# Substitutions in a minibinder against 2-amino-4-hydroxy-6-hydroxymethyldihydropteridine diphosphokinase

The target is 2-amino-4-hydroxy-6-hydroxymethyldihydropteridine diphosphokinase from a Chloroflexota bacterium.

Target sequence: MKVSKAVVAFGSNIEPERFLPAAVRELARRVRLLAVSPVYQTPPVGAPGTPPFLNGALLLETSLSPRDLRQQVLRPIEAALGRVRGEDPNAPRTIDLDLVLYEGWVCAEPDLELPAPDVLRYAHVALPLADLVPHWVHPVTGETMAQIGARFAAVGTAFRQRDDVTSVLQALVEGAEPTDR

Starting binder sequence: MKLTFEDAMEYFEKNKDKLSPENKKLYEEVKKQGDKTIKVDGPFKPLTKKQKYTLKLNRKFNKAYLKLKQ

Modelled complex:
Amino acid sequence: MKVSKAVVAFGSNIEPERFLPAAVRELARRVRLLAVSPVYQTPPVGAPGTPPFLNGALLLETSLSPRDLRQQVLRPIEAALGRVRGEDPNAPRTIDLDLVLYEGWVCAEPDLELPAPDVLRYAHVALPLADLVPHWVHPVTGETMAQIGARFAAVGTAFRQRDDVTSVLQALVEGAEPTDR
Amino acid sequence: MKLTFEDAMEYFEKNKDKLSPENKKLYEEVKKQGDKTIKVDGPFKPLTKKQKYTLKLNRKFNKAYLKLKQ
């Protein structure tokens, strides 16, 4: 069974200090986690009082196809963490887990595009990817993730790195490695 | 729910007599040259011109499907 590397972008604007570690713990039970990006606090959008997002990305290994990874791993974790909060369909999300890159695959299905369009569109996706996989090449543009991230440097000045949250997630990723026995 | 490339192909085939001339031509081109997944050597290699054409074709087809499905 071939193992592939994939990158999952994450975001939370409801209790992210609780829900991001919960999501990483659930992911670690299902796939091998390799690394986590710095976590960014991004400015709030919308009405006054809208909470800011915490955004980042995870590098993982899996033998699941992109569709199976999304449907069997990412979506069930999102659902479980949303149901725990009692969230309705129109409420802010406790957790978003988006498959954005999958090694060796360019997908173009109605509901599954890889690389995800967000990689080129949003600083809160591009900057974590530049930190996490700077040398990966976008197959359509020919740019590295570092080059794509550089296009968002000005927007990124508004982001604050959350080293406190990054450290928690890093410990969960490291603790998910098999213990030596 | 039914949003795979195979679902889109099935929908177009079942409804081919009702397709606009533009969508009929698109469906025939996708049958010939479409590919829902392009495999490349790792994450470090850009697509060829032919692969970029195939990707654009598939994305155009997907948009047409989603519009027809509403």

All structures and effects described here are computed predictions, with no laboratory measurement behind them.

## Step 1: p.Thr4Val

In essence, p.Thr4Val pushes predicted binding downward, so the starting design remains the parent, the best design so far. The binder's loop residue Thr4 only grazes target Arg67, Glu109, Pro110 and Asp111. Valine rests against target Pro110 and forms a backbone hydrogen bond to Glu109, while binder Leu55 reaches target Ala108. However, binder Phe5 loses its packing against target Glu109, which may outweigh these additions.

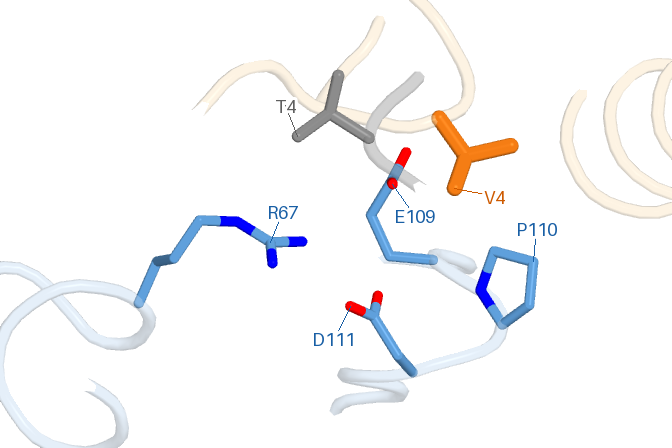
The p.Thr4Val site, with the old side chain gray, the new one orange, and target Arg67, Glu109, Pro110 and Asp111 blue. Throughout, dashed lines are the polar contacts of just the one model drawn; only those that persist from model to model count as bonds in the text.

## Step 2: p.Asn62Arg

The computed result for p.Asn62Arg is much weaker binding, and the parent is kept. Asn62, in the binder's third helix, hydrogen-bonds to the backbone of target Ala108 and lies against Glu109 and Pro110. With arginine, the binder cannot be placed reliably, suggesting that a long, charged side chain does not fit here.

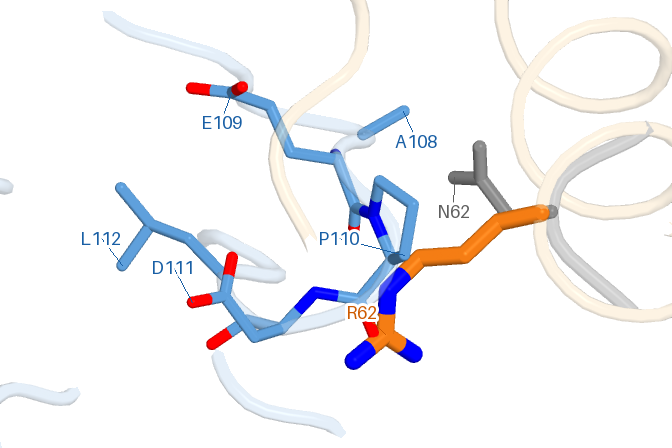
The p.Asn62Arg variant laid onto the parent's pose, beside target Ala108 through Leu112.

## Step 3: p.Ile38Arg

Introduced into the parent, p.Ile38Arg produces a loss in predicted binding and is discarded. This loop position keeps its main-chain hydrogen bond with target Val106, and binder Arg59 gains contact with target Glu113. Yet binder Phe5 and Lys36 stop packing against target Glu109, and Lys36 loses its backbone bond with target Ala108. The branched, nonpolar isoleucine may help hold the loop in register.

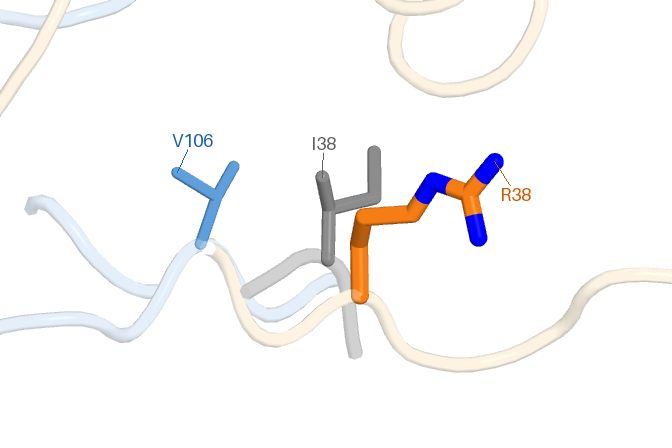
The p.Ile38Arg site beside target Val106.

## Step 4: p.Lys52Arg

Essentially, p.Lys52Arg leaves predicted binding where it is, and the parent stands. From the third helix, either side chain touches target Val140 and hydrogen-bonds to its backbone, so these two long, basic donors appear interchangeable.

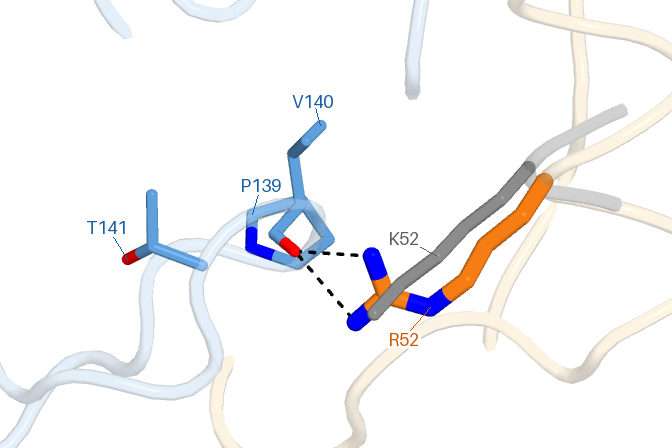
The p.Lys52Arg site with target Pro139, Val140 and Thr141.

## Step 5: p.Glu6Ile

Weaker binding is computed for p.Glu6Ile, which is not retained. Glu6, in the binder's first helix, sits near the similarly charged target Glu109, whereas isoleucine makes no lasting target contact. Backbone bonds from binder Leu3 and Lys36 to target Asp111 and Ala108, respectively, disappear, as does binder Phe5's packing against target Glu109. Any relief of repulsion seems outweighed by this wider loosening.

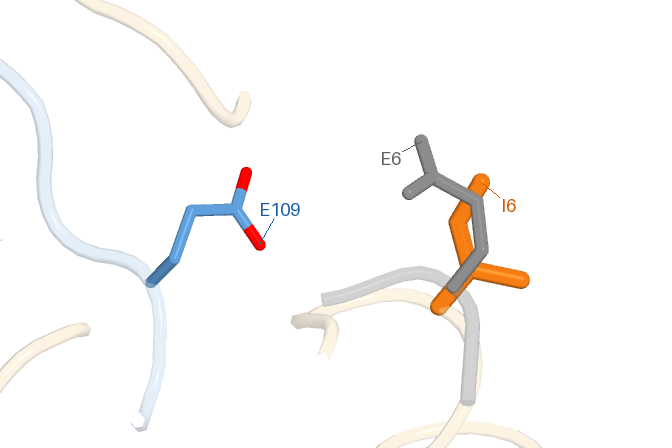
The p.Glu6Ile site with target Glu109.

## Step 6: p.Val40Ala

Placed in the parent, p.Val40Ala lowers predicted binding, so valine stays. The binder's loop residue Val40 lies against target Gly104 and shares a main-chain hydrogen bond with it. The alanine variant has no dependable bound arrangement. Since alanine could form the same bond, valine's bulk or its preference for an extended backbone probably matters.

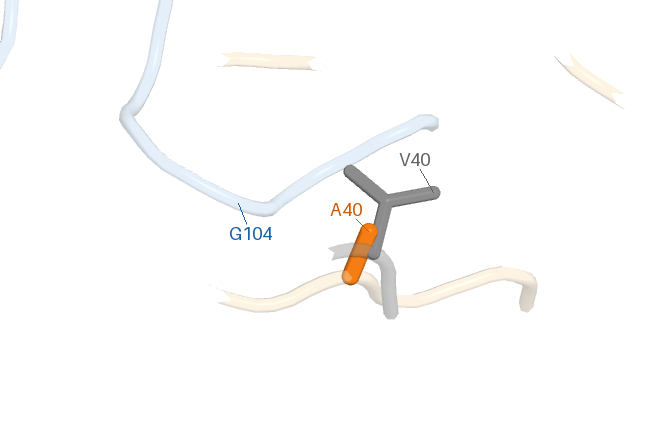
The p.Val40Ala site beside target Gly104.

## Step 7: p.Thr4Leu

In short, p.Thr4Leu drives predicted binding sharply downward and is dropped. Threonine's light contacts with target Arg67 and Glu109 through Asp111 give way to an uncertain complex. With valine also unfavorable, this position seems to prefer a small, polar side chain.

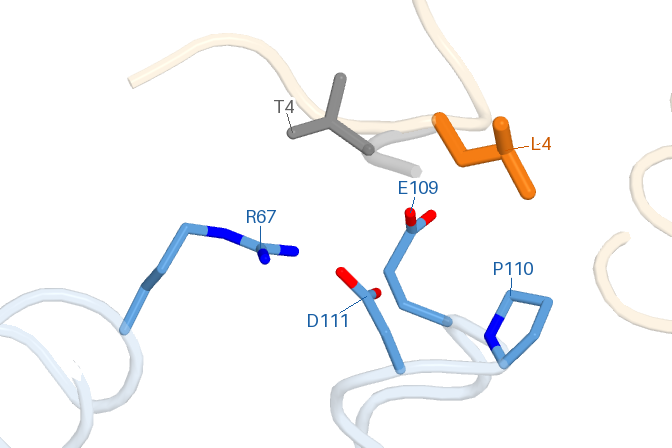
The p.Thr4Leu site with target Arg67, Glu109, Pro110 and Asp111.

## Step 8: p.Tyr65Met

Computation gives much weaker binding for p.Tyr65Met, leaving the parent unchanged. Tyr65, in the binder's third helix, rests on target Pro110, while the methionine variant finds no convincing placement. Aromatic rings pair well with proline, and flexible methionine probably cannot replace that flat surface.

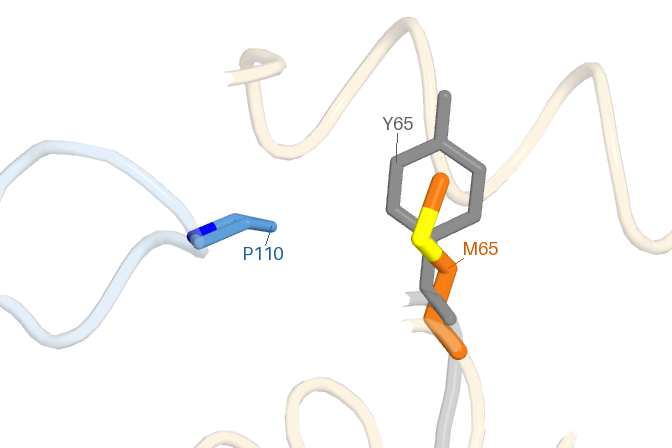
The p.Tyr65Met site beside target Pro110.

## Step 9: p.Asn58Tyr

In the parent, p.Asn58Tyr causes a loss of modelled binding and is set aside. Asn58, also in the binder's third helix, contacts target Ala108 and hydrogen-bonds to its backbone; tyrosine merely brushes it. Binder Leu3 loses its backbone bond with target Asp111, and binder Lys36 its hold on target Ala108 and Glu109. The bulky ring may unsettle the surrounding interface.

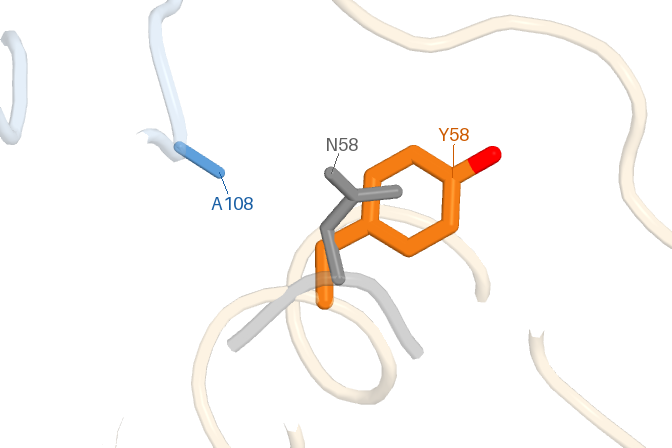
The p.Asn58Tyr site beside target Ala108.

## Step 10: p.Phe44Leu

On balance, p.Phe44Leu moves predicted binding neither way and is not adopted. This loop position trades contact with target Trp136 for Gly104 and Pro139, and binder Arg59 gains a salt bridge with target Glu113. The old and new arrangements appear roughly equivalent.

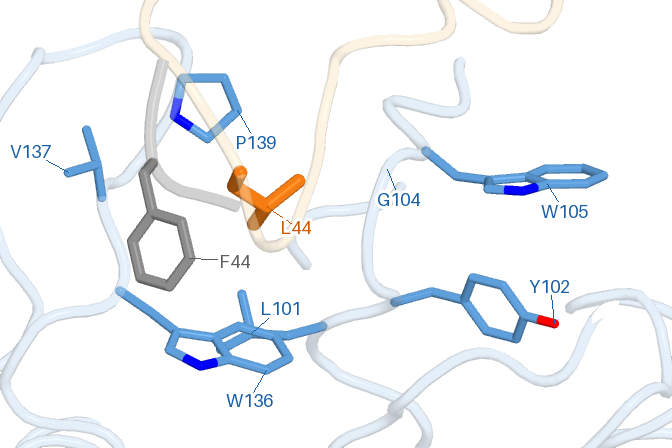
The p.Phe44Leu site with target residues including Gly104, Trp136 and Pro139.

## Step 11: p.Ala8Asp

Far weaker binding is computed for p.Ala8Asp, so alanine remains. Ala8, in the binder's first helix, just reaches target Pro110, and aspartate leaves the binder's position unresolved. A carboxylate may be costly to bury here, particularly near the target's acidic Glu109 and Asp111.

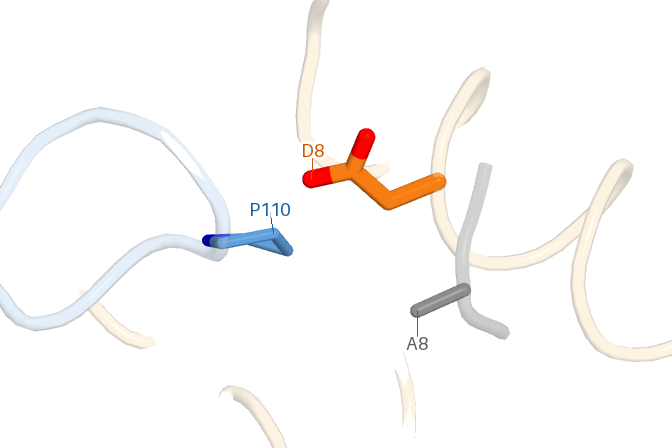
The p.Ala8Asp site beside target Pro110.

## Step 12: p.Gly42Pro

Introduced into the parent, p.Gly42Pro produces a large predicted loss in binding and is rejected. The binder's Gly42 skims target Glu103 and Gly104, but no trustworthy complex emerges with proline. The loop may need backbone angles that glycine allows and proline's ring forbids.

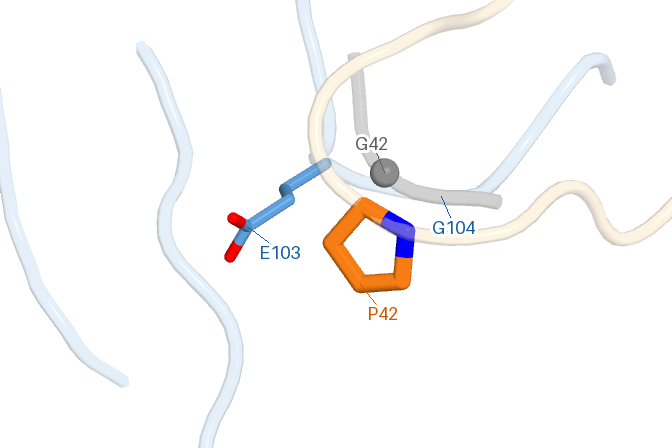
The p.Gly42Pro site with target Glu103 and Gly104.

## Step 13: p.Asn62Ser

Put simply, p.Asn62Ser pushes predicted binding upward, and this variant becomes the parent. Serine preserves asparagine's hydrogen bond to the target Ala108 backbone and its packing against Glu109 and Pro110. Elsewhere, binder Ile38 settles against target Val106, binder Leu55 meets target Cys107, and binder Arg59 forms a salt bridge with target Glu113. Binder Lys36 and Asn58 give up their hydrogen bonds to target Ala108. The smaller donor plausibly lets the helix seat more closely.

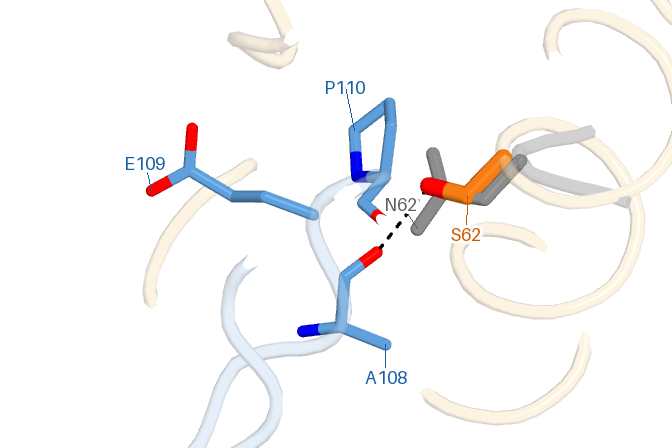
The p.Asn62Ser site with target Ala108, Glu109 and Pro110.

## Step 14: p.Ser62His

The prediction for p.Ser62His is much weaker binding, so serine is kept. Serine fits against target Ala108, Glu109 and Pro110, whereas the histidine variant cannot be positioned with confidence. Like the arginine result, this suggests a tight limit on size.

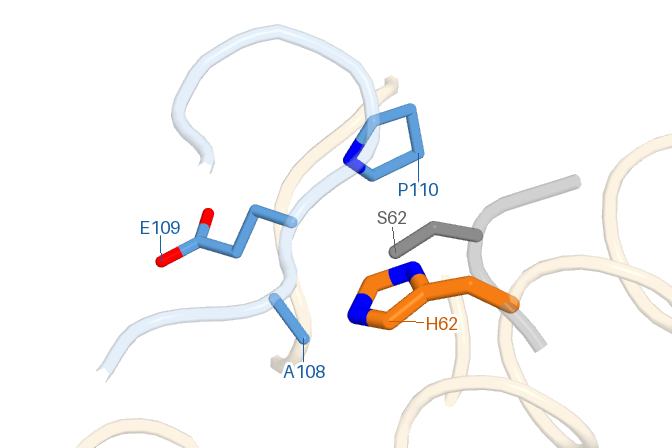
The p.Ser62His site with target Ala108, Glu109 and Pro110.

## Step 15: p.Leu3Met

Added to the parent, p.Leu3Met produces no net change in predicted binding and is not carried forward. This loop position loses its main-chain bond with target Asp111 but still touches that residue and now reaches Pro110. The broader packing may offset the lost bond.

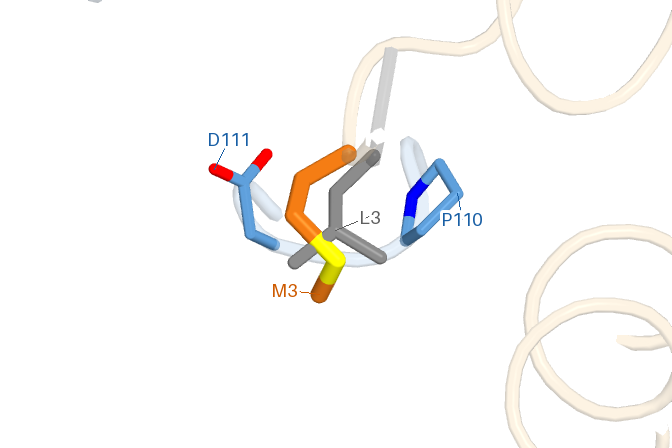
The p.Leu3Met site with target Pro110 and Asp111.

## Step 16: p.Pro43Ile

Overall, p.Pro43Ile moves predicted binding downward, and proline stays. Both loop residues contact target Trp136 and share a backbone hydrogen bond with Val137, and isoleucine also touches target Glu103. These contacts do not explain the loss, though proline's rigidity may help shape the loop.

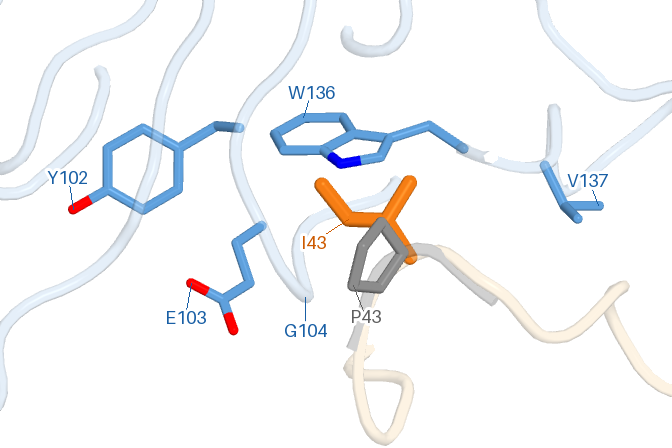
The p.Pro43Ile site with target residues including Glu103, Trp136 and Val137.

## Step 17: p.Phe44Tyr

Tighter binding is computed for p.Phe44Tyr, which is retained. In the current parent, binder Phe44 only grazes target Val137. Tyrosine hydrogen-bonds to the backbone of target Tyr102 and nestles among Gly104, Trp105, Val106, Val137 and Pro139. Its hydroxyl probably anchors the ring, something neither phenylalanine nor the leucine tried in the earlier parent can offer.

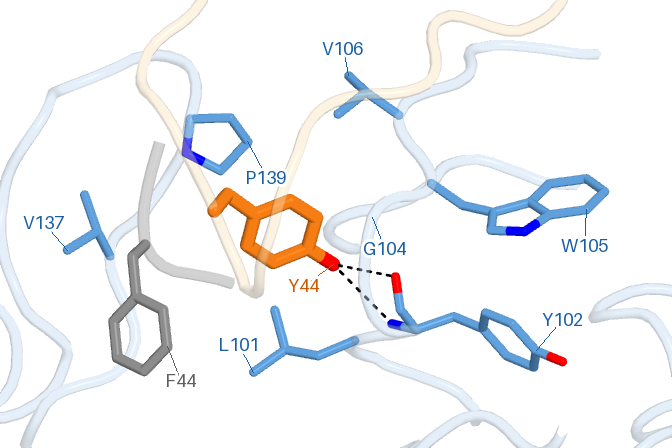
The p.Phe44Tyr site with target residues including Tyr102, Trp105, Val106, Val137 and Pro139.

## The resulting design: p.Phe44Tyr/p.Asn62Ser

The best design overall carries p.Phe44Tyr/p.Asn62Ser. Its interface is modelled with confidence, and its predicted binding is far stronger than that of the starting design.

Final binder sequence: MKLTFEDAMEYFEKNKDKLSPENKKLYEEVKKQGDKTIKVDGPYKPLTKKQKYTLKLNRKFSKAYLKLKQ

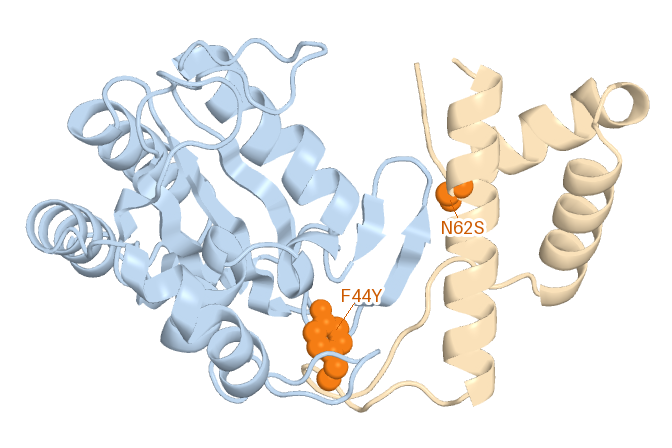
The final complex, with the target pale blue, the binder pale orange and the p.Phe44Tyr/p.Asn62Ser side chains as orange spheres.

## What the target favors

The predictions favor a binder whose main chain pairs with the target's: binder Ile38 and Val40 with target Val106 and Gly104, and binder Pro43 and Leu47 with target Val137 and Pro139. This loop fares best with branched, nonpolar residues at 38 and 40, glycine at 42, proline at 43, and a tyrosine at 44 that both packs and hydrogen-bonds.

Around target Ala108 through Asp111, the models prefer a small hydrogen-bond donor at binder position 62, an aromatic ring at 65, threonine at 4 and alanine at 8. Position 3 tolerates leucine or methionine, and position 52, facing target Val140, accepts lysine or arginine.

The predictions argue against bulk at binder positions 58 and 62, hydrophobic replacements at 4 and 6, aspartate at 8, arginine at 38 and proline at 42.